Scientist: The target is an anti-sigma-factor antagonist from Bacillaceae, possibly one domain of it. The site poses a mixed problem: greasy helix side chains sit among arginines and aspartates, so a binder has to bury the first while pairing charge with the second. The partner is an antibody Fv, with heavy and light chains numbered sequentially.

Target sequence: MNGTIKPLNRGAAIRFPVKDDIRDIVDFRSAMLDRIEKGETYLTVDMSDTLVVDSAGLGILVTGYKRLQEKGGHLIIRGVRNSVKETFVQARLSDIFTFQ

Starting heavy and light chains: VH: QVQLQQSGAELVRPGASVTLSCKASGYTESELLVHWVKQTPVHGLEWIGTISPFLDKTAYNQKFKGKAILTAGKSSSTAYMELRSLTSEDSAVYYCTGEFGYEEYWGQGTLVTVSA VL: DVVMTQTPLSLPVSLGDQASISCRSSQSLLNKYGSNLLHWYLQKPGQSPNLLIYKASNRASGVPDRFSGSGSGTDFTLKISRVEAEDLGVYFCSQSLYDPLTFGGGTKLEIK

The predicted pose of the binder on its target:
Amino acid sequence: MNGTIKPLNRGAAIRFPVKDDIRDIVDFRSAMLDRIEKGETYLTVDMSDTLVVDSAGLGILVTGYKRLQEKGGHLIIRGVRNSVKETFVQARLSDIFTFQ
Amino acid sequence: QVQLQQSGAELVRPGASVTLSCKASGYTESELLVHWVKQTPVHGLEWIGTISPFLDKTAYNQKFKGKAILTAGKSSSTAYMELRSLTSEDSAVYYCTGEFGYEEYWGQGTLVTVSA
Amino acid sequence: DVVMTQTPLSLPVSLGDQASISCRSSQSLLNKYGSNLLHWYLQKPGQSPNLLIYKASNRASGVPDRFSGSGSGTDFTLKISRVEAEDLGVYFCSQSLYDPLTFGGGTKLEIK
Repeated sequence: MNGTIKPLNRGAAIRFPVKDDIRDIVDFRSAMLDRIEKGETYLTVDMSDTLVVDSAGLGILVTGYKRLQEKGGHLIIRGVRNSVKETFVQARLSDIFTFQ
Repeated sequence: QVQLQQSGAELVRPGASVTLSCKASGYTESELLVHWVKQTPVHGLEWIGTISPFLDKTAYNQKFKGKAILTAGKSSSTAYMELRSLTSEDSAVYYCTGEFGYEEYWGQGTLVTVSA
Repeated sequence: DVVMTQTPLSLPVSLGDQASISCRSSQSLLNKYGSNLLHWYLQKPGQSPNLLIYKASNRASGVPDRFSGSGSGTDFTLKISRVEAEDLGVYFCSQSLYDPLTFGGGTKLEIK
């Protein structure tokens, strides 16, 4: 980096997996981590089509959060439905992420 | 450094079952996917299935449903594969592989020989 | 099942030669996030396979830079800029986009 990091390095939102299979979850995780490795410091995850999230999905988001925190970045969750947001509250994760 | 240690070679009779193990070590508590792969000279490398204790999910190659059963001990970092109703077609080297971040590690392989 | 076709089946080389191995898939391996889920492995004699290249072009940790991967969609290539004795063995491609995960039939790299 040439001495100054841009205040915001943000790509397009990455869509949270809708299908409940191991491949979609792994592909999402890989894509998320690839963007962070390539220097994105604000990663936006689009959950607008997400009706439910289970412990596996929450764990993947926590992984992304931790990797961004190591770089001083933030994980932003966009479009989360109220019913899904309650899952974050019950898991004690509501104050880790930024909701939009 | 992640290492995968597989159980030792098996000599078994047709019709029996065998359980192979794959113990992962040298990793932090994180997301590990364990794939099981069969290798024979005739068919090459064939994916059997994947288990993730972290994701609490298992996926099977349709060809091996009913033949292979994948399980894992969540606290022991060990994955297991049971091969049922063994025939000579099940004689092979079986590998476990672990996917961890951008890294992939292979066990040393377990030779299973099915002989009358 | 996605069929992975490797060519050539056998590739005799002299040390120091450039080597090139092709892998073609029966379906595009480009996923919805823009990554090609095509991977390359080397199985040295008497050893298990080891990952060389993941997602078409990324070298795994510890893999020398004489190995490079390229391609997109259905056509992929592994190149070795200068073959060394430790590069001998069987090279496999694989795809991880579709279940079942499938492997190519292998390419044996051997000295003339």

Colleague: Everything here, poses and binding outcomes alike, is computed by structure prediction rather than measured. In the starting model, heavy Leu33, Thr50 and Leu55 cover a target patch that includes Ile22, Val26 and Ile60. Heavy Lys57 pairs with the target's Asp20 and Asp54, while light Tyr33 packs against Ile14, Asp27, Phe28 and Ala31.

Scientist: The first step is heavy Gly101Asn, in CDR-H3. Gly101 has no steady target contact. If you tried this mutation, what outcome for binding would you anticipate?

Colleague: An improvement, by prediction, so it becomes the reference. Asn101 hydrogen-bonds to the target's Ser30 and packs on Ser30 and Leu33. Heavy Lys57 loses its salt bridge with Asp54, though. The likely benefit is a polar side chain where glycine offers none.

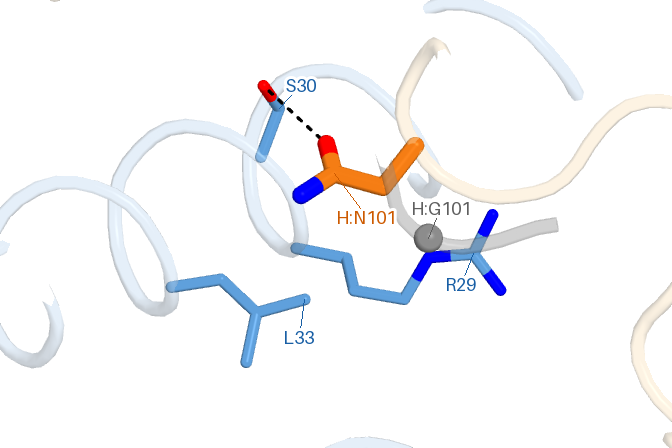
Heavy Gly101Asn, with the old side chain in gray, the new one in orange and the target's Arg29, Ser30 and Leu33 in blue. These views use one predicted model apiece and draw its polar contacts as dashes; the discussion ignores those that don't recur across predictions.

Scientist: Next, heavy Glu31Tyr + Leu33Ile, both in CDR-H1. Glu31 has a salt bridge with the target's Arg29 and a hydrogen bond to Thr63; Leu33 packs on Ile22 and Val26. Is binding impaired by the pair?

Colleague: Yes, the predictions have it impaired, and the reference stays. Tyr31 still packs on Arg29, but Ile33 only grazes Val26, and heavy Asn101 lets go of Ser30. Swapping an acid for a neutral ring probably costs charge pairing with Arg29, though the two mutations can't be separated.

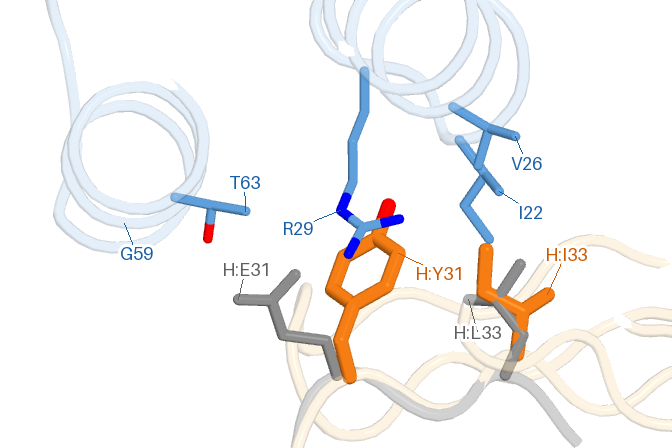
Heavy Glu31Tyr + Leu33Ile beside the target's Ile22, Val26, Arg29, Gly59 and Thr63.

Scientist: Now three together: heavy Glu29Leu + Glu104Ile and light Leu101Tyr. The two glutamates have no steady target contact, and light Leu101, in CDR-L3, just brushes Arg23. Does this undermine what the reference already does well?

Colleague: No, it is predicted to build on it, and all three carry forward. Yet Leu29 and Ile104 still touch nothing steadily, and light Tyr101 still only brushes Arg23. The pose shifts: heavy Lys57 regains Asp54, heavy Glu99 forms a salt bridge with Arg23, and heavy Tyr102 hydrogen-bonds to Asp27, while heavy Glu31 loses Arg29. The contacts don't show which mutation deserves credit.

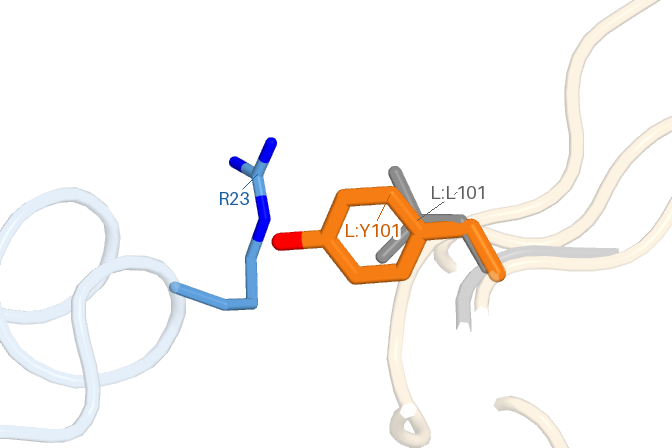
Light Leu101Tyr near the target's Arg23, with the old binder laid onto the new pose.

Scientist: Heavy Leu33Val + light Tyr33Phe, then. Heavy Leu33 packs on Ile22 and Val26. Light Tyr33, in CDR-L1, packs on Ile14, Asp27, Phe28 and Ala31, and its side chain hydrogen-bonds to the backbone of Arg15. Does the pair weaken binding?

Colleague: Yes, according to the predictions, so the reference is unchanged. Heavy Val33 makes only slight contact with Ile22 and Val26. Light Phe33 keeps all the packing but loses the hydrogen bond, as expected without tyrosine's hydroxyl. Either change could contribute.

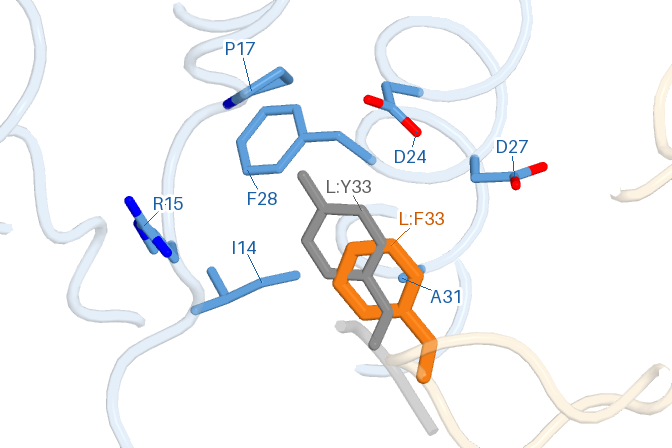
Light Tyr33Phe among the target's Ile14, Arg15, Pro17, Asp24, Asp27, Phe28 and Ala31.

Scientist: Light Tyr101Pro comes alone. Tyr101 lightly touches Arg23. Does it leave binding intact?

Colleague: No, it is predicted to impair binding, and the reference holds. Pro101 has no steady contact. Nearby, light Asn31 loses its hydrogen bond to Asp27, light Lys32 its salt bridge with Asp24, and light Leu37 its packing on Arg23. Proline probably misses the aromatic surface that tyrosine can offer an arginine.

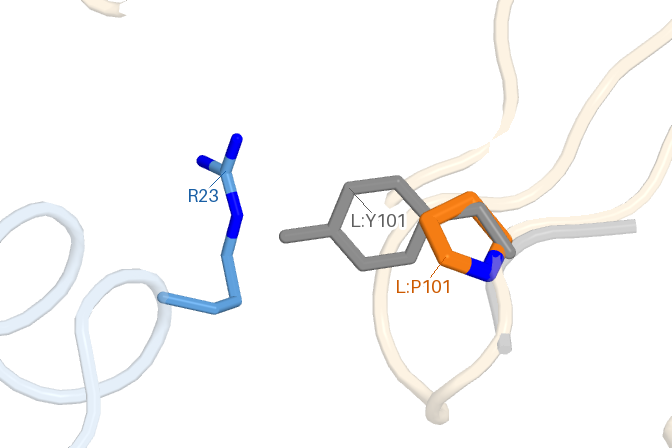
Light Tyr101Pro near the target's Arg23.

Scientist: Heavy Leu55Phe + light Tyr33Asp is next. Heavy Leu55, in CDR-H2, packs on Ile25; light Tyr33 has the packing and hydrogen bond already described. What outcome would you anticipate?

Colleague: A large decline, in the predictions' view, leaving the reference in place. The model doesn't settle on a trustworthy arrangement, so there are no new contacts to interpret. An acid at light 33 would probably sit poorly near the target's Asp27, but the share due to heavy Phe55 is unknown.

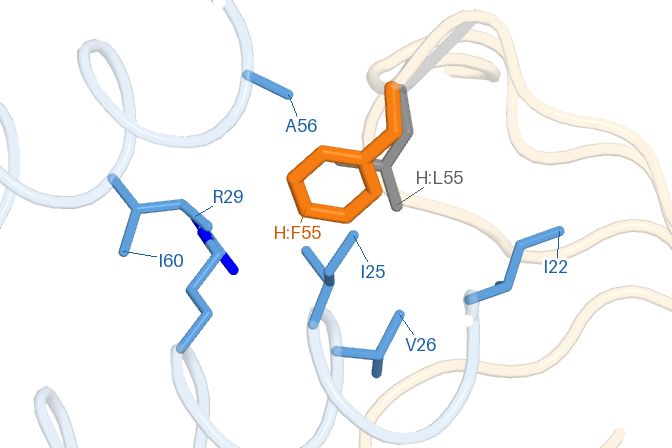
Heavy Leu55Phe beside the target's Ile22, Ile25, Val26, Arg29, Ala56 and Ile60.

Scientist: Consider heavy Tyr102Lys, in CDR-H3. Tyr102 hydrogen-bonds to Asp27 and packs on Ser30. Is binding impaired?

Colleague: Yes, severely, by prediction, and the reference stands. Lys102 forms a salt bridge with the target's Glu37 instead. Meanwhile heavy Lys57 loses Asp54, light Asn31 loses Asp27 and light Leu37 loses Arg23. The new charge pair apparently doesn't repay the loss of tyrosine's aromatic and polar contacts.

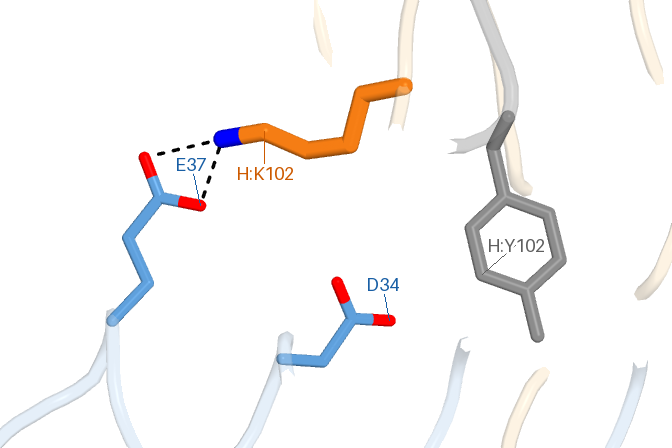
Heavy Tyr102Lys near the target's Asp34 and Glu37, with the old binder laid onto the new pose.

Scientist: Heavy Ser52Pro + light Leu37Asp: Ser52 grazes Ile22, and light Leu37, in CDR-L1, packs on Arg23. Does this step undermine the reference's strengths?

Colleague: Yes, heavily, the predictions say, so neither mutation is kept. Pro52 does pack on Ile22, but light Asp37 lies close to the target's Asp27, where like charges should repel. Heavy Lys57 also loses its salt bridge with Asp20 and its packing on Ile22 and Ile25. The pair leaves blame unassigned.

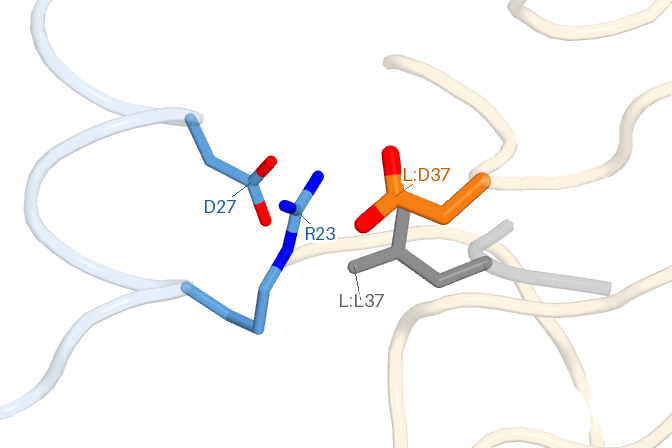
Light Leu37Asp near the target's Arg23 and Asp27.

Scientist: Three again: heavy Ala59Tyr with light Tyr33Leu + Tyr101Phe. Heavy Ala59 barely reaches Ile22, light Tyr33 keeps its packing and its bond to the Arg15 backbone, and light Tyr101 skims Arg23. Does the set weaken binding?

Colleague: Yes, by a large predicted margin, and the reference remains. Again no reliable arrangement emerges, so the new side chains can't be assigned contacts. Leucine at light 33 lacks both ring and hydroxyl, which may matter, but three mutations are entangled.

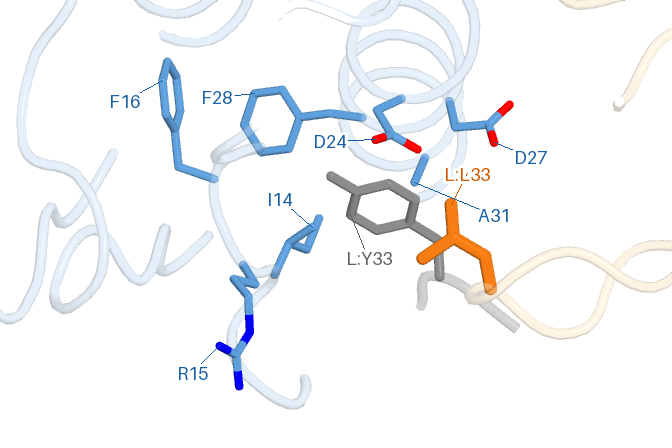
Light Tyr33Leu among the target's Ile14, Arg15, Phe16, Asp24, Asp27, Phe28 and Ala31.

Scientist: Heavy Ser52Ala + Phe54Trp, both in CDR-H2. Ser52 just meets Ile22, and Phe54 has no steady contact. Does the pair leave binding intact?

Colleague: Yes, and it is predicted to improve it, so both join the reference. Ala52 packs on Ile22, and Trp54 packs on Val26 and Arg29. Heavy Glu31 regains its salt bridge with Arg29, and light Tyr101 now packs on Arg23. Tryptophan's large aromatic surface plausibly suits a spot that is part greasy, part cationic, but the gain belongs to the pair.

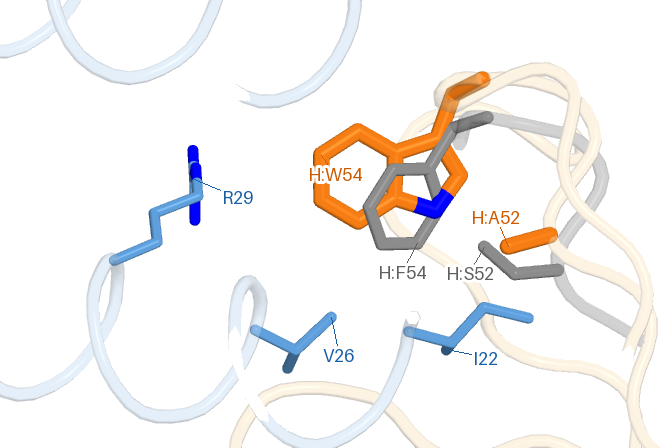
Heavy Ser52Ala + Phe54Trp beside the target's Ile22, Val26 and Arg29.

Scientist: Heavy Trp54Asp + light Asn31Tyr, from there. Trp54 packs on Val26 and Arg29; light Asn31 lightly touches Asp27. What would you anticipate for binding?

Colleague: A large decline, as predicted, with the reference untouched. The new contacts look attractive: Asp54 has a salt bridge with Arg29, and light Tyr31 packs on Arg23 and hydrogen-bonds to Asp24 and Asp27. But heavy Glu31 loses Arg29, and heavy Ala52 loses Ile22. Aspartate probably gives up too much nonpolar surface, though light Tyr31 could share the blame.

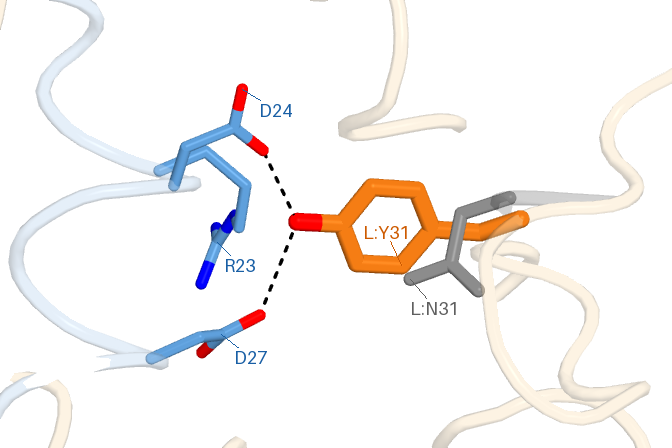
Light Asn31Tyr near the target's Arg23, Asp24 and Asp27, with the old binder laid onto the new pose.

Scientist: Heavy Glu99Phe, alone in CDR-H3, replaces a residue that has a salt bridge with Arg23. Is binding impaired?

Colleague: Yes, badly, on the predictions, so Glu99 stays in the reference. Phe99 merely grazes Arg29 and the pose shifts. Heavy Trp54 loses Val26, heavy Lys57 loses Asp54, and heavy Tyr102 loses its hydrogen bond to Asp27. Removing the negative charge that answers Arg23 is the likely root.

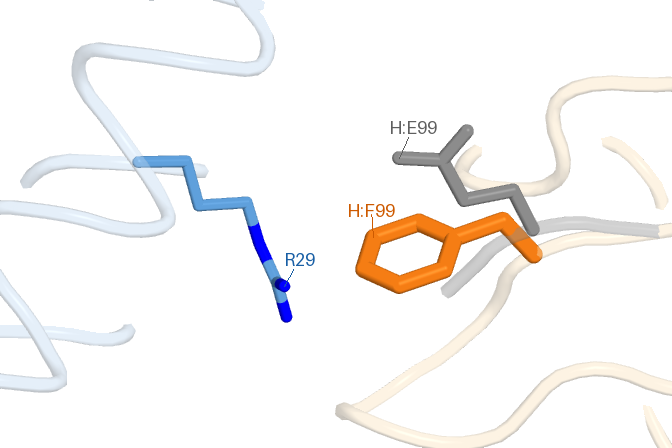
Heavy Glu99Phe near the target's Arg29, with the old binder laid onto the new pose.

Scientist: Light Leu37Glu is on its own. Leu37 now makes only light contact with Arg23 and Asp27. Does the mutation undermine what the reference does well?

Colleague: Yes, strongly, in the predictions, and the reference keeps leucine. Glu37 sits close to the target's Asp27, so repulsion between like charges is the likely reason. Light Tyr101 also stops packing on Arg23, even as heavy Leu55 and Lys57 gain packing on Ile25.

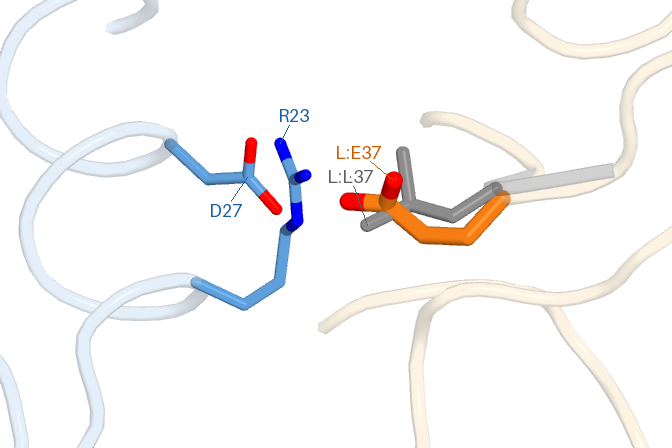
Light Leu37Glu near the target's Arg23 and Asp27.

Scientist: Heavy Leu33Phe, also single. Leu33 packs on Ile22 and Val26. Does it weaken binding?

Colleague: Yes, by a wide predicted margin; the reference doesn't change. Phe33 packs on the same two residues, but the pose shifts. Heavy Glu31 loses Arg29, heavy Trp54 trades Val26 for Ile60, and heavy Lys57 loses its hydrogen bond to the Asp20 backbone. The extra bulk probably disturbs the neighbors.

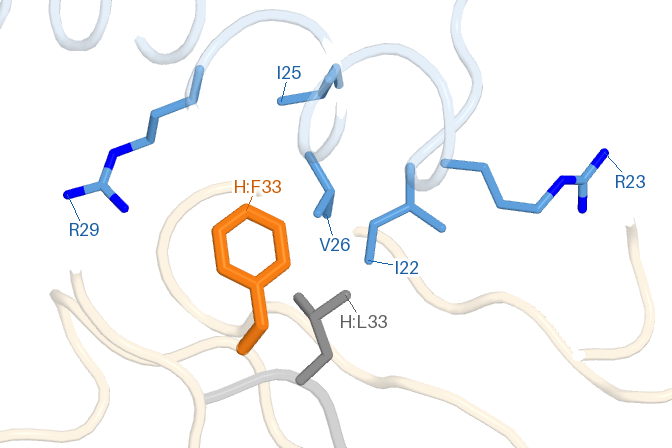
Heavy Leu33Phe beside the target's Ile22, Arg23, Ile25, Val26 and Arg29.

Scientist: Light Lys32Gln + Leu97Ala: Lys32 brushes Arg15 and Pro17, and Leu97 brushes Arg23. Does the pair leave binding intact?

Colleague: Yes, essentially untouched by prediction, but it isn't adopted. Gln32 still brushes Arg15, Ala97 has no steady contact, and light Tyr101 gains a hydrogen bond to Arg23. Both original side chains make marginal contacts, which probably explains the small effect.

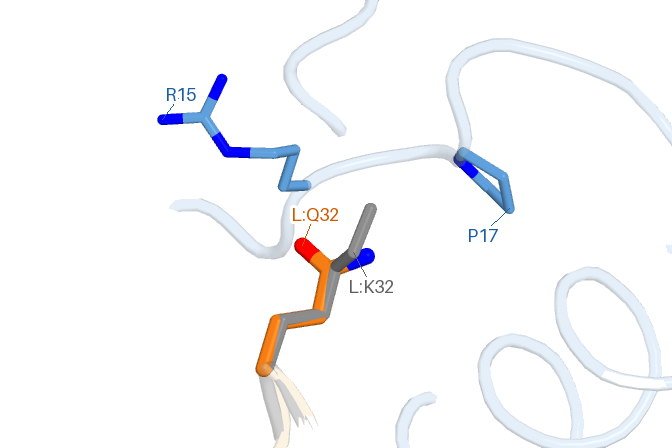
Light Lys32Gln near the target's Arg15 and Pro17.

Scientist: Heavy Leu33Phe + light Tyr33Phe. Heavy Leu33 covers Ile22 and Val26; light Tyr33 has its usual packing and its bond to the Arg15 backbone. What outcome would you anticipate?

Colleague: A large decline, again a prediction, and the reference stays. Both phenylalanines keep their predecessors' packing, but the light one loses the hydrogen bond. The pose shifts, and heavy Glu31 again loses Arg29. Since heavy Leu33Phe alone is already predicted to be far worse, this step says little about light Phe33.

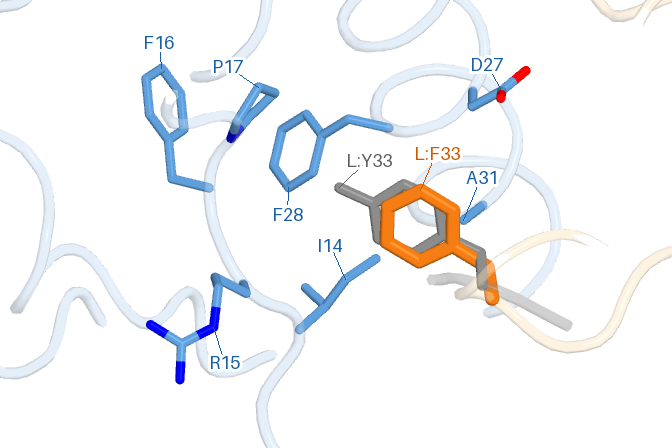
Light Tyr33Phe among the target's Ile14, Arg15, Phe16, Pro17, Asp27, Phe28 and Ala31.

Scientist: Which design is best overall, then?

Colleague: The reference set by heavy Ser52Ala + Phe54Trp, which also carries heavy Gly101Asn, Glu29Leu and Glu104Ile and light Leu101Tyr. It is predicted to bind far better than the start.

Best heavy and light chains: VH: QVQLQQSGAELVRPGASVTLSCKASGYTLSELLVHWVKQTPVHGLEWIGTIAPWLDKTAYNQKFKGKAILTAGKSSSTAYMELRSLTSEDSAVYYCTGEFNYEIYWGQGTLVTVSA VL: DVVMTQTPLSLPVSLGDQASISCRSSQSLLNKYGSNLLHWYLQKPGQSPNLLIYKASNRASGVPDRFSGSGSGTDFTLKISRVEAEDLGVYFCSQSLYDPYTFGGGTKLEIK

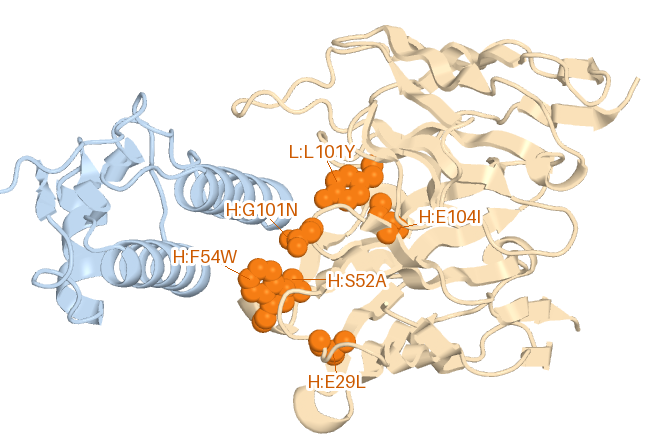
The whole final complex, with the target in pale blue, the binder in pale orange and the side chains that differ from the start as orange spheres.

Scientist: So what does this target want from a binder?

Colleague: The predictions favor a greasy center ringed by matched charges. Heavy 33 wants leucine against Ile22 and Val26: phenylalanine alone is predicted to be far worse, while isoleucine and valine appear only in weaker pairs. Heavy 54 seems to want a broad aromatic over Val26 and Arg29, with small alanine at 52, though those two are tested together.

For charge, heavy Glu99 answers Arg23, and losing it is costly in the predictions. Heavy Glu31 answers Arg29, but seems helpful rather than essential, since one improved design lacks that bridge. Heavy Lys57 serves Asp20 and Asp54, though no step replaces it.

Heavy 102 favors tyrosine over lysine, near Asp27 and Ser30. Light 33 probably wants tyrosine's ring and hydroxyl, but every replacement there comes with another mutation. Light 101 favors tyrosine over proline, beside Arg23. Heavy Asn101 helps when added alone, although its early contacts aren't steady in the final model.

Avoid acids at light 37, near Asp27: glutamate alone and aspartate in a pair are both predicted to be far worse. Light 32 and 97 look tolerant, at least for the one pair tried. And don't judge a mutation by its new contacts alone, because several designs gain a salt bridge or more packing and are still predicted to bind much less well.